The site on this PadR family transcriptional regulator from Bacillota posed a problem of mixed chemistry. Where a helix ran into a loop, glutamate and lysine lay among methionine, valine and isoleucine, so a binder had to cover nonpolar surface while accommodating the charges beside it.

Target sequence: MAKKETSEKRSGTPASMKESLKKATTEMLVLCMLRQRPMYTYEMMQAIEKMSEGVLIFNTLYLAIYRLQNNGYIQEADKVLSPDNRVRVYFSVTEEGNRYFEDIKKEYQLITSVIDGILSQDGKMLEEEDS

Starting antibody Fv: VH: EVKLEESGGGLVQPGGSMKLSCAASGFEFSDNFMDWVRQSPEKGLEWVAEIQSKSFDYAIHYAESVKGRFTVSRDDSKSSVYLQMNSLRAEDTGIYYCSGVAGRYWGQGTLVTVSA VL: QVVLTQSPGIMSASPGEKVTITCSASSSVSFFYWFQQKPGTSPKLWIYSASKLASGVPARFRGSGSGTSYSLTISRMEAEDAATYYCQQRFIKPKTFGGGTKLEIK

All structures and binding changes here came from computational modelling, and none was measured. Numbering is sequential along each chain. HC and LC mark the antibody's heavy and light chains, and unmarked residues belong to the target. Each candidate was built on the baseline, the best design up to that point, and compared with it.

## Candidate 1: HC 102 and LC 52

When HC Ala102 to Met and LC Lys52 to Ser were introduced, predicted binding tightened. The alanine, in CDR-H3, had rested against Glu53, whereas the longer methionine also reached Ser52 and Val55. This wider coverage may have outweighed the loss of both the LC Lys52 salt bridge to Asp116 and the HC Phe33 contact with Gly54. Both mutations entered the baseline.

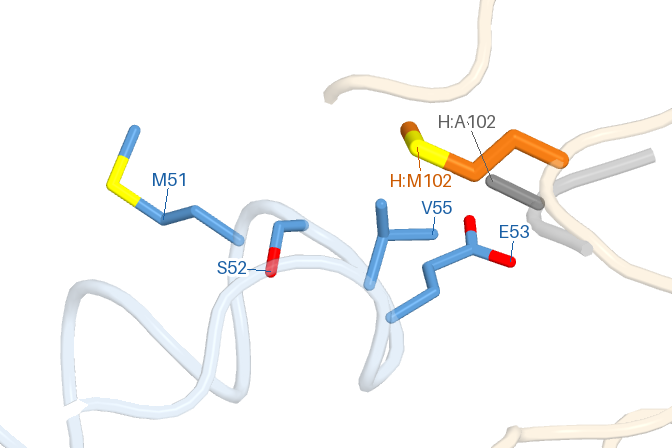
HC Ala102 to Met beside Met51, Ser52, Glu53 and Val55, with the old side chain gray, the new one orange and target residues blue. Dashes in these pictures mark polar contacts in a single prediction; only those that persist from model to model count as bonds in the text.

## Candidate 2: HC 32, 33 and 56

It seemed that HC Asn32 to Thr, HC Phe33 to Arg and HC Phe56 to Glu left predicted affinity far lower. HC Phe33 had lain against Lys50 and Glu53, and HC Phe56 against Gln46, Glu49 and Lys50. No reliable pose emerged, but rings may suit the carbon stems of these polar residues better than added charges do.

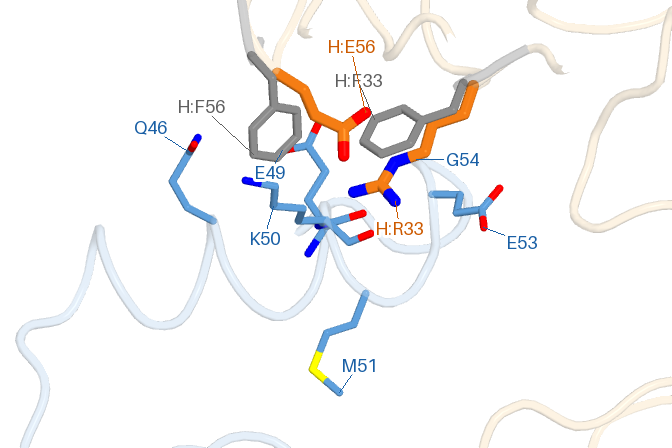
HC Phe33 to Arg and HC Phe56 to Glu, overlaid on the earlier pose near Gln46, Glu49, Lys50 and Glu53.

## Candidate 3: HC 33 and 56

HC Phe33 to Val with HC Phe56 to Leu was flagged for a possible large loss of computed affinity. The complex could not be placed with confidence. Both replacements were nonpolar, which suggested that covering Lys50 and its neighbours also took the size or flatness of at least one ring.

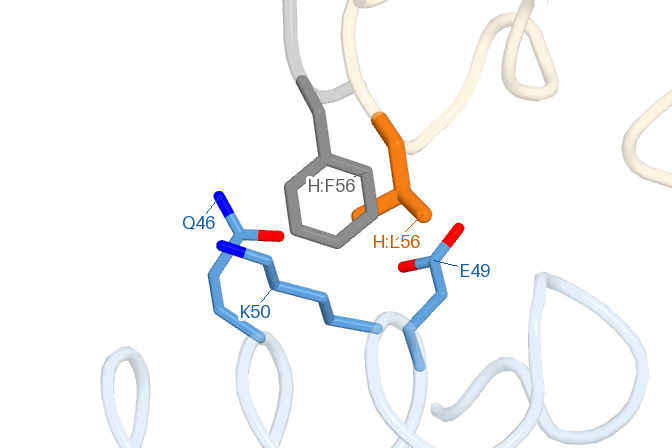
HC Phe56 to Leu beside Gln46, Glu49 and Lys50.

## Candidate 4: HC 32 and 56, LC 52

With HC Asn32 to Tyr, HC Phe56 to Tyr and LC Ser52 to Lys in place, modelled binding became much looser. Tyrosine kept the ring that had faced the helix but added a hydroxyl, which needs room and a partner. Without a dependable pose, its effect could not be separated from the added bulk at HC 32.

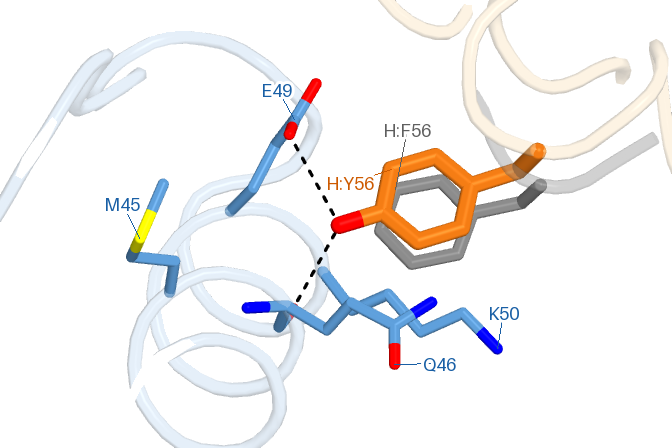
HC Phe56 to Tyr beside Met45, Gln46, Glu49 and Lys50.

## Candidate 5: HC 33 and 55, LC 31

HC Phe33 to Tyr, HC Ser55 to Leu and LC Phe31 to Tyr appeared to leave predicted affinity much lower. Leucine lacked the hydroxyl with which serine could hydrogen-bond to Glu49, and the LC ring that had covered Met51 became more polar. Any of the three mutations could have contributed, as the new geometry was uncertain.

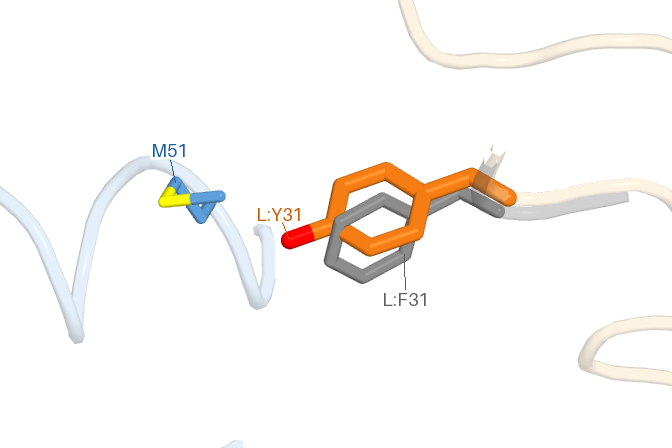
LC Phe31 to Tyr, overlaid on the earlier pose beside Met51.

## Candidate 6: HC 55 and LC 31

HC Ser55 to Asn with LC Phe31 to Leu registered as possibly neutral for computed affinity. Asparagine kept the hydrogen bond to Glu49 and added packing against it, while leucine only grazed Met51. A small gain may have offset a small loss, and the baseline stood.

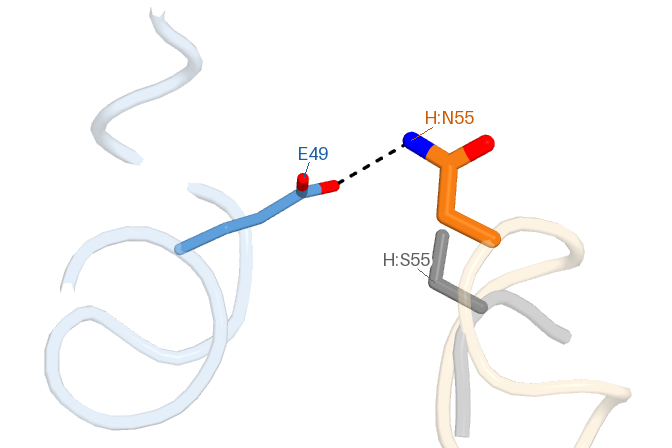
HC Ser55 to Asn beside Glu49.

## Candidate 7: HC 33 and LC 52

Introducing HC Phe33 to Tyr and LC Ser52 to Gln gave far looser predicted binding and no trustworthy pose. The serine had scarcely met Asp116, so suspicion fell on the tyrosine, whose hydroxyl may have fitted poorly near Lys50 and Glu53.

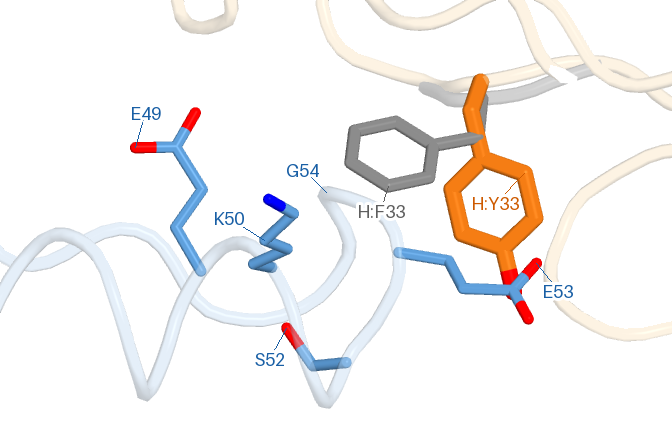
HC Phe33 to Tyr, overlaid on the earlier pose near Lys50, Glu53 and Gly54.

## Candidate 8: HC 55 and 56

HC Ser55 to Asn and HC Phe56 to His seemed to leave modelled affinity lower. Asparagine again bonded to Glu49, and histidine kept the ring's packing partners while adding hydrogen bonds to Gln46 and Glu49. The contacts thus did not explain the decline, although stripping water from a polar ring can cost more than its hydrogen bonds repay.

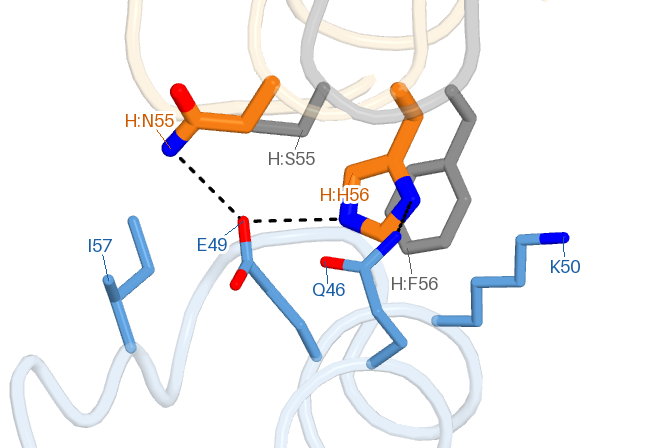
HC Phe56 to His and HC Ser55 to Asn beside Gln46, Glu49 and Lys50.

## Candidate 9: HC 32 and 102

HC Asn32 to Ala with HC Met102 to Arg drew a flag for a possible steep fall in predicted affinity. Arginine might in principle have paired with Glu53, but no credible arrangement was found. That carboxylate already had LC Arg90 and LC Lys95 as partners, and another cation may have crowded them.

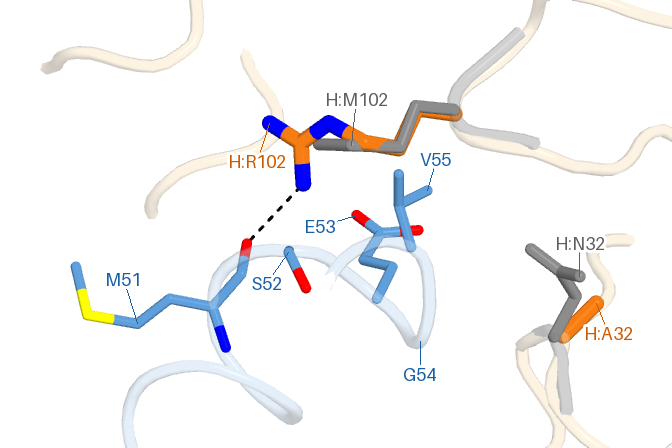
HC Met102 to Arg and HC Asn32 to Ala beside Ser52, Glu53, Gly54 and Val55.

## Candidate 10: HC 31 and 50

Once HC Asp31 to Thr and HC Glu50 to Arg were introduced, computed binding loosened greatly. The aspartate had leaned on Ile57, and the glutamate had sat near the like charge of Glu53. Reversing that charge might have relieved repulsion, but arginine also brought bulk to an already paired site. The pose was too doubtful to settle the cause.

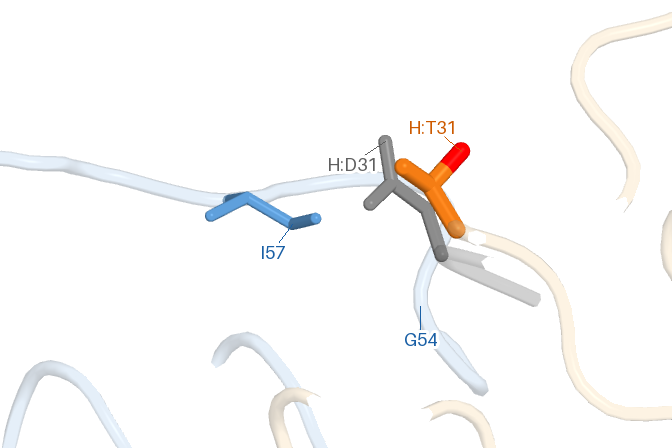
HC Asp31 to Thr, overlaid on the earlier pose near Gly54 and Ile57.

## Candidate 11: HC 32 and 102, LC 93

It appeared that HC Asn32 to Ile, HC Met102 to Ala and LC Lys93 to Ser left predicted affinity higher. Where asparagine had only brushed the target loop, isoleucine settled against Gly54 and Val55. This nonpolar match plausibly made up for the reduced reach at HC 102. LC 93 made no lasting target contact in either form, though an indirect effect remained possible. All three mutations were carried forward.

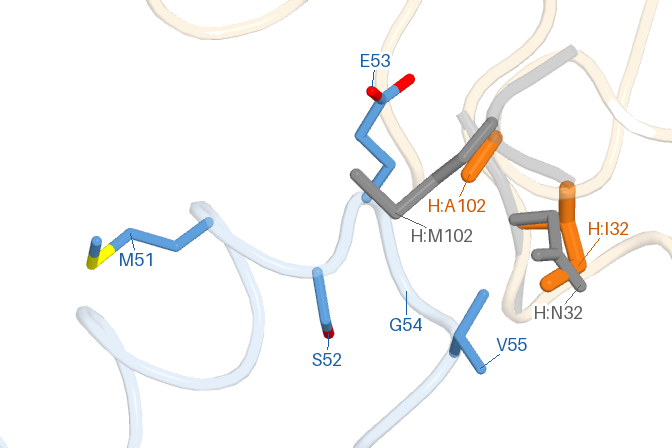
HC Met102 to Ala and HC Asn32 to Ile beside Ser52, Glu53, Gly54 and Val55.

## Candidate 12: HC 53 and LC 90

The flag on HC Ser53 to Leu with LC Arg90 to Lys was a possible large loss of modelled affinity. No convincing pose resulted. Lysine kept the charge but lacked the reach and forked end with which arginine could bridge to Glu53. Alternatively, leucine may have been too large where serine had just skimmed Glu49.

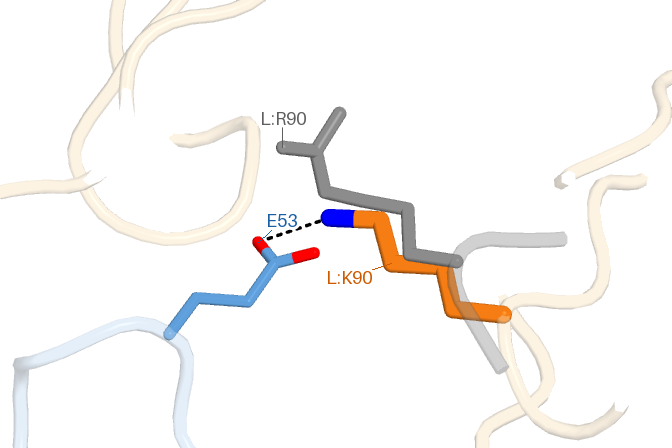
LC Arg90 to Lys beside Glu53.

## Candidate 13: HC 33 and 53

When HC Phe33 to Glu and HC Ser53 to Trp were introduced, predicted binding was far looser. The geometry stayed unresolved, but an acid replacing the ring beside Glu53 would be expected to repel it, and tryptophan may have crowded Glu49.

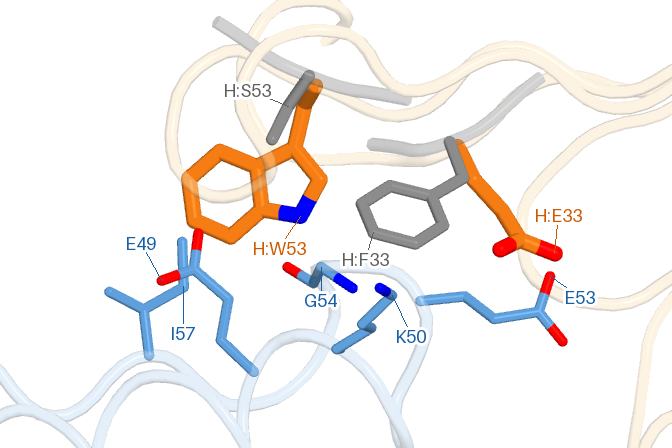
HC Phe33 to Glu and HC Ser53 to Trp, overlaid on the earlier pose near Glu49, Lys50 and Glu53.

## Candidate 14: HC 31, 33 and 102

HC Asp31 to Thr, HC Phe33 to Ile and HC Ala102 to Lys seemed to leave computed affinity far lower, with no well-defined complex. The candidate altered the partner of Ile57, removed the ring over Lys50 and Glu53, and added a cation near the loop. Any of these could have been costly.

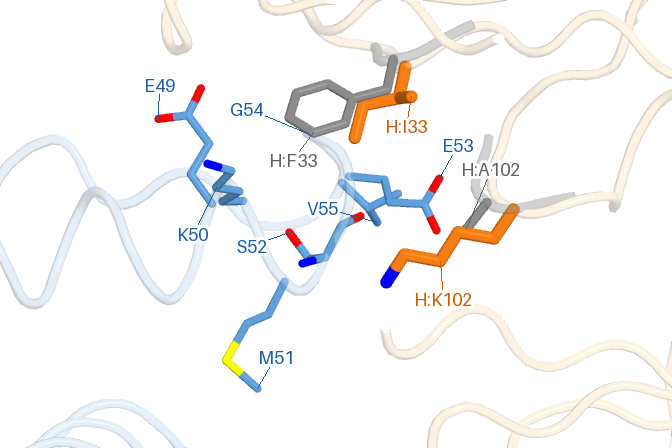
HC Phe33 to Ile and HC Ala102 to Lys, overlaid on the earlier pose near Lys50, Glu53 and Val55.

## Candidate 15: HC 101 and LC 52

HC Val101 to Ile with LC Ser52 to Lys was flagged for a possible gain in predicted affinity. Isoleucine, like valine, made only glancing contact with Val55, and the restored lysine did not recover its salt bridge to Asp116. The contacts left the gain unexplained, and both mutations joined the baseline.

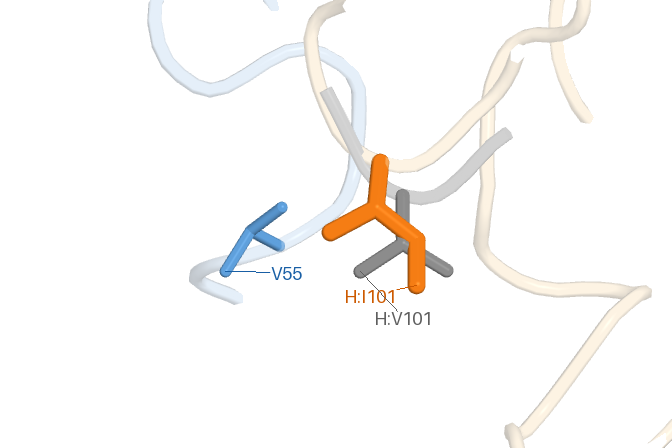
HC Val101 to Ile beside Val55.

## Candidate 16: HC 32 and 101, LC 30

Introducing HC Ile32 to Tyr, HC Ile101 to Pro and LC Ser30 to Pro made modelled binding much looser. Tyrosine still covered Gly54 and Val55 and gained a hydrogen bond to Lys18. However, neither proline engaged the target, and LC Phe31 lost its packing against Met51. Proline restricts the backbone, so the binder's loops may have changed shape.

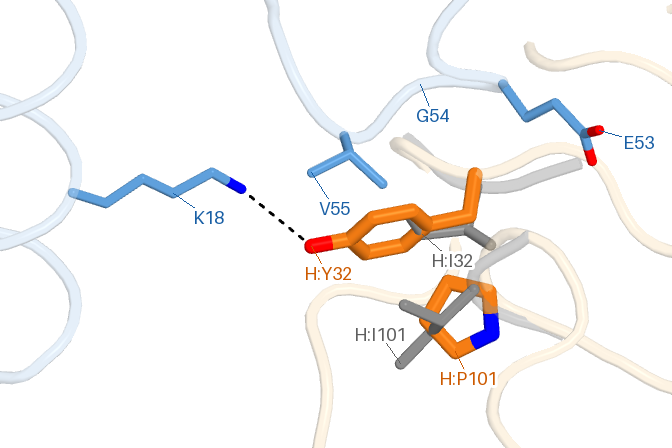
HC Ile32 to Tyr and HC Ile101 to Pro beside Lys18, Glu53, Gly54 and Val55.

## The design and its site

Candidate 15 was the best overall, with predicted binding far better than at the start and an interface modelled with moderate confidence. Its net mutations were HC Asn32 to Ile, HC Val101 to Ile and LC Lys93 to Ser.

Final sequence: VH: EVKLEESGGGLVQPGGSMKLSCAASGFEFSDIFMDWVRQSPEKGLEWVAEIQSKSFDYAIHYAESVKGRFTVSRDDSKSSVYLQMNSLRAEDTGIYYCSGIAGRYWGQGTLVTVSA VL: QVVLTQSPGIMSASPGEKVTITCSASSSVSFFYWFQQKPGTSPKLWIYSASKLASGVPARFRGSGSGTSYSLTISRMEAEDAATYYCQQRFISPKTFGGGTKLEIK

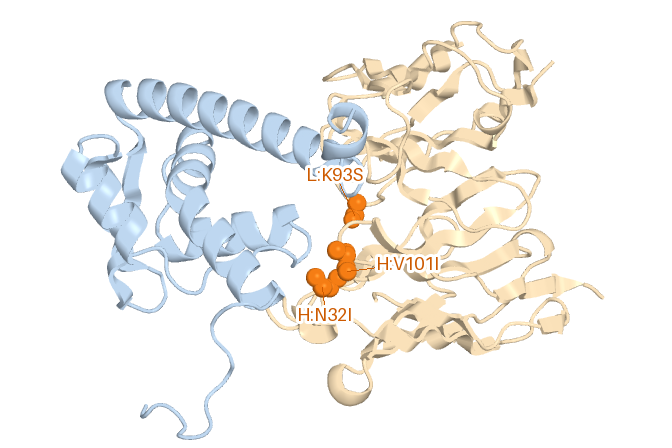
The whole final complex, with the target pale blue, the binder pale orange and side chains that differ from the start as orange spheres.

The predictions favored paired charges surrounded by nonpolar packing, although every mutation came in combination, so individual preferences remained inferences. Glu53 formed salt bridges with LC Arg90 and LC Lys95 and a backbone hydrogen bond with HC Phe33. Phenylalanine was preferred at HC 33 and HC 56, both against Lys50, with a small hydrogen-bonding residue at HC 55 for Glu49 and a nonpolar one at LC 31 for Met51. Along the loop, HC Asp31 met Ile57, and gains accompanied nonpolar cover for Val55, first from HC Met102 and then from HC Ile32. The predictions disfavored candidates that replaced either of those HC rings, added cations at HC 50 or HC 102, enlarged HC 53, or put proline into the binding loops.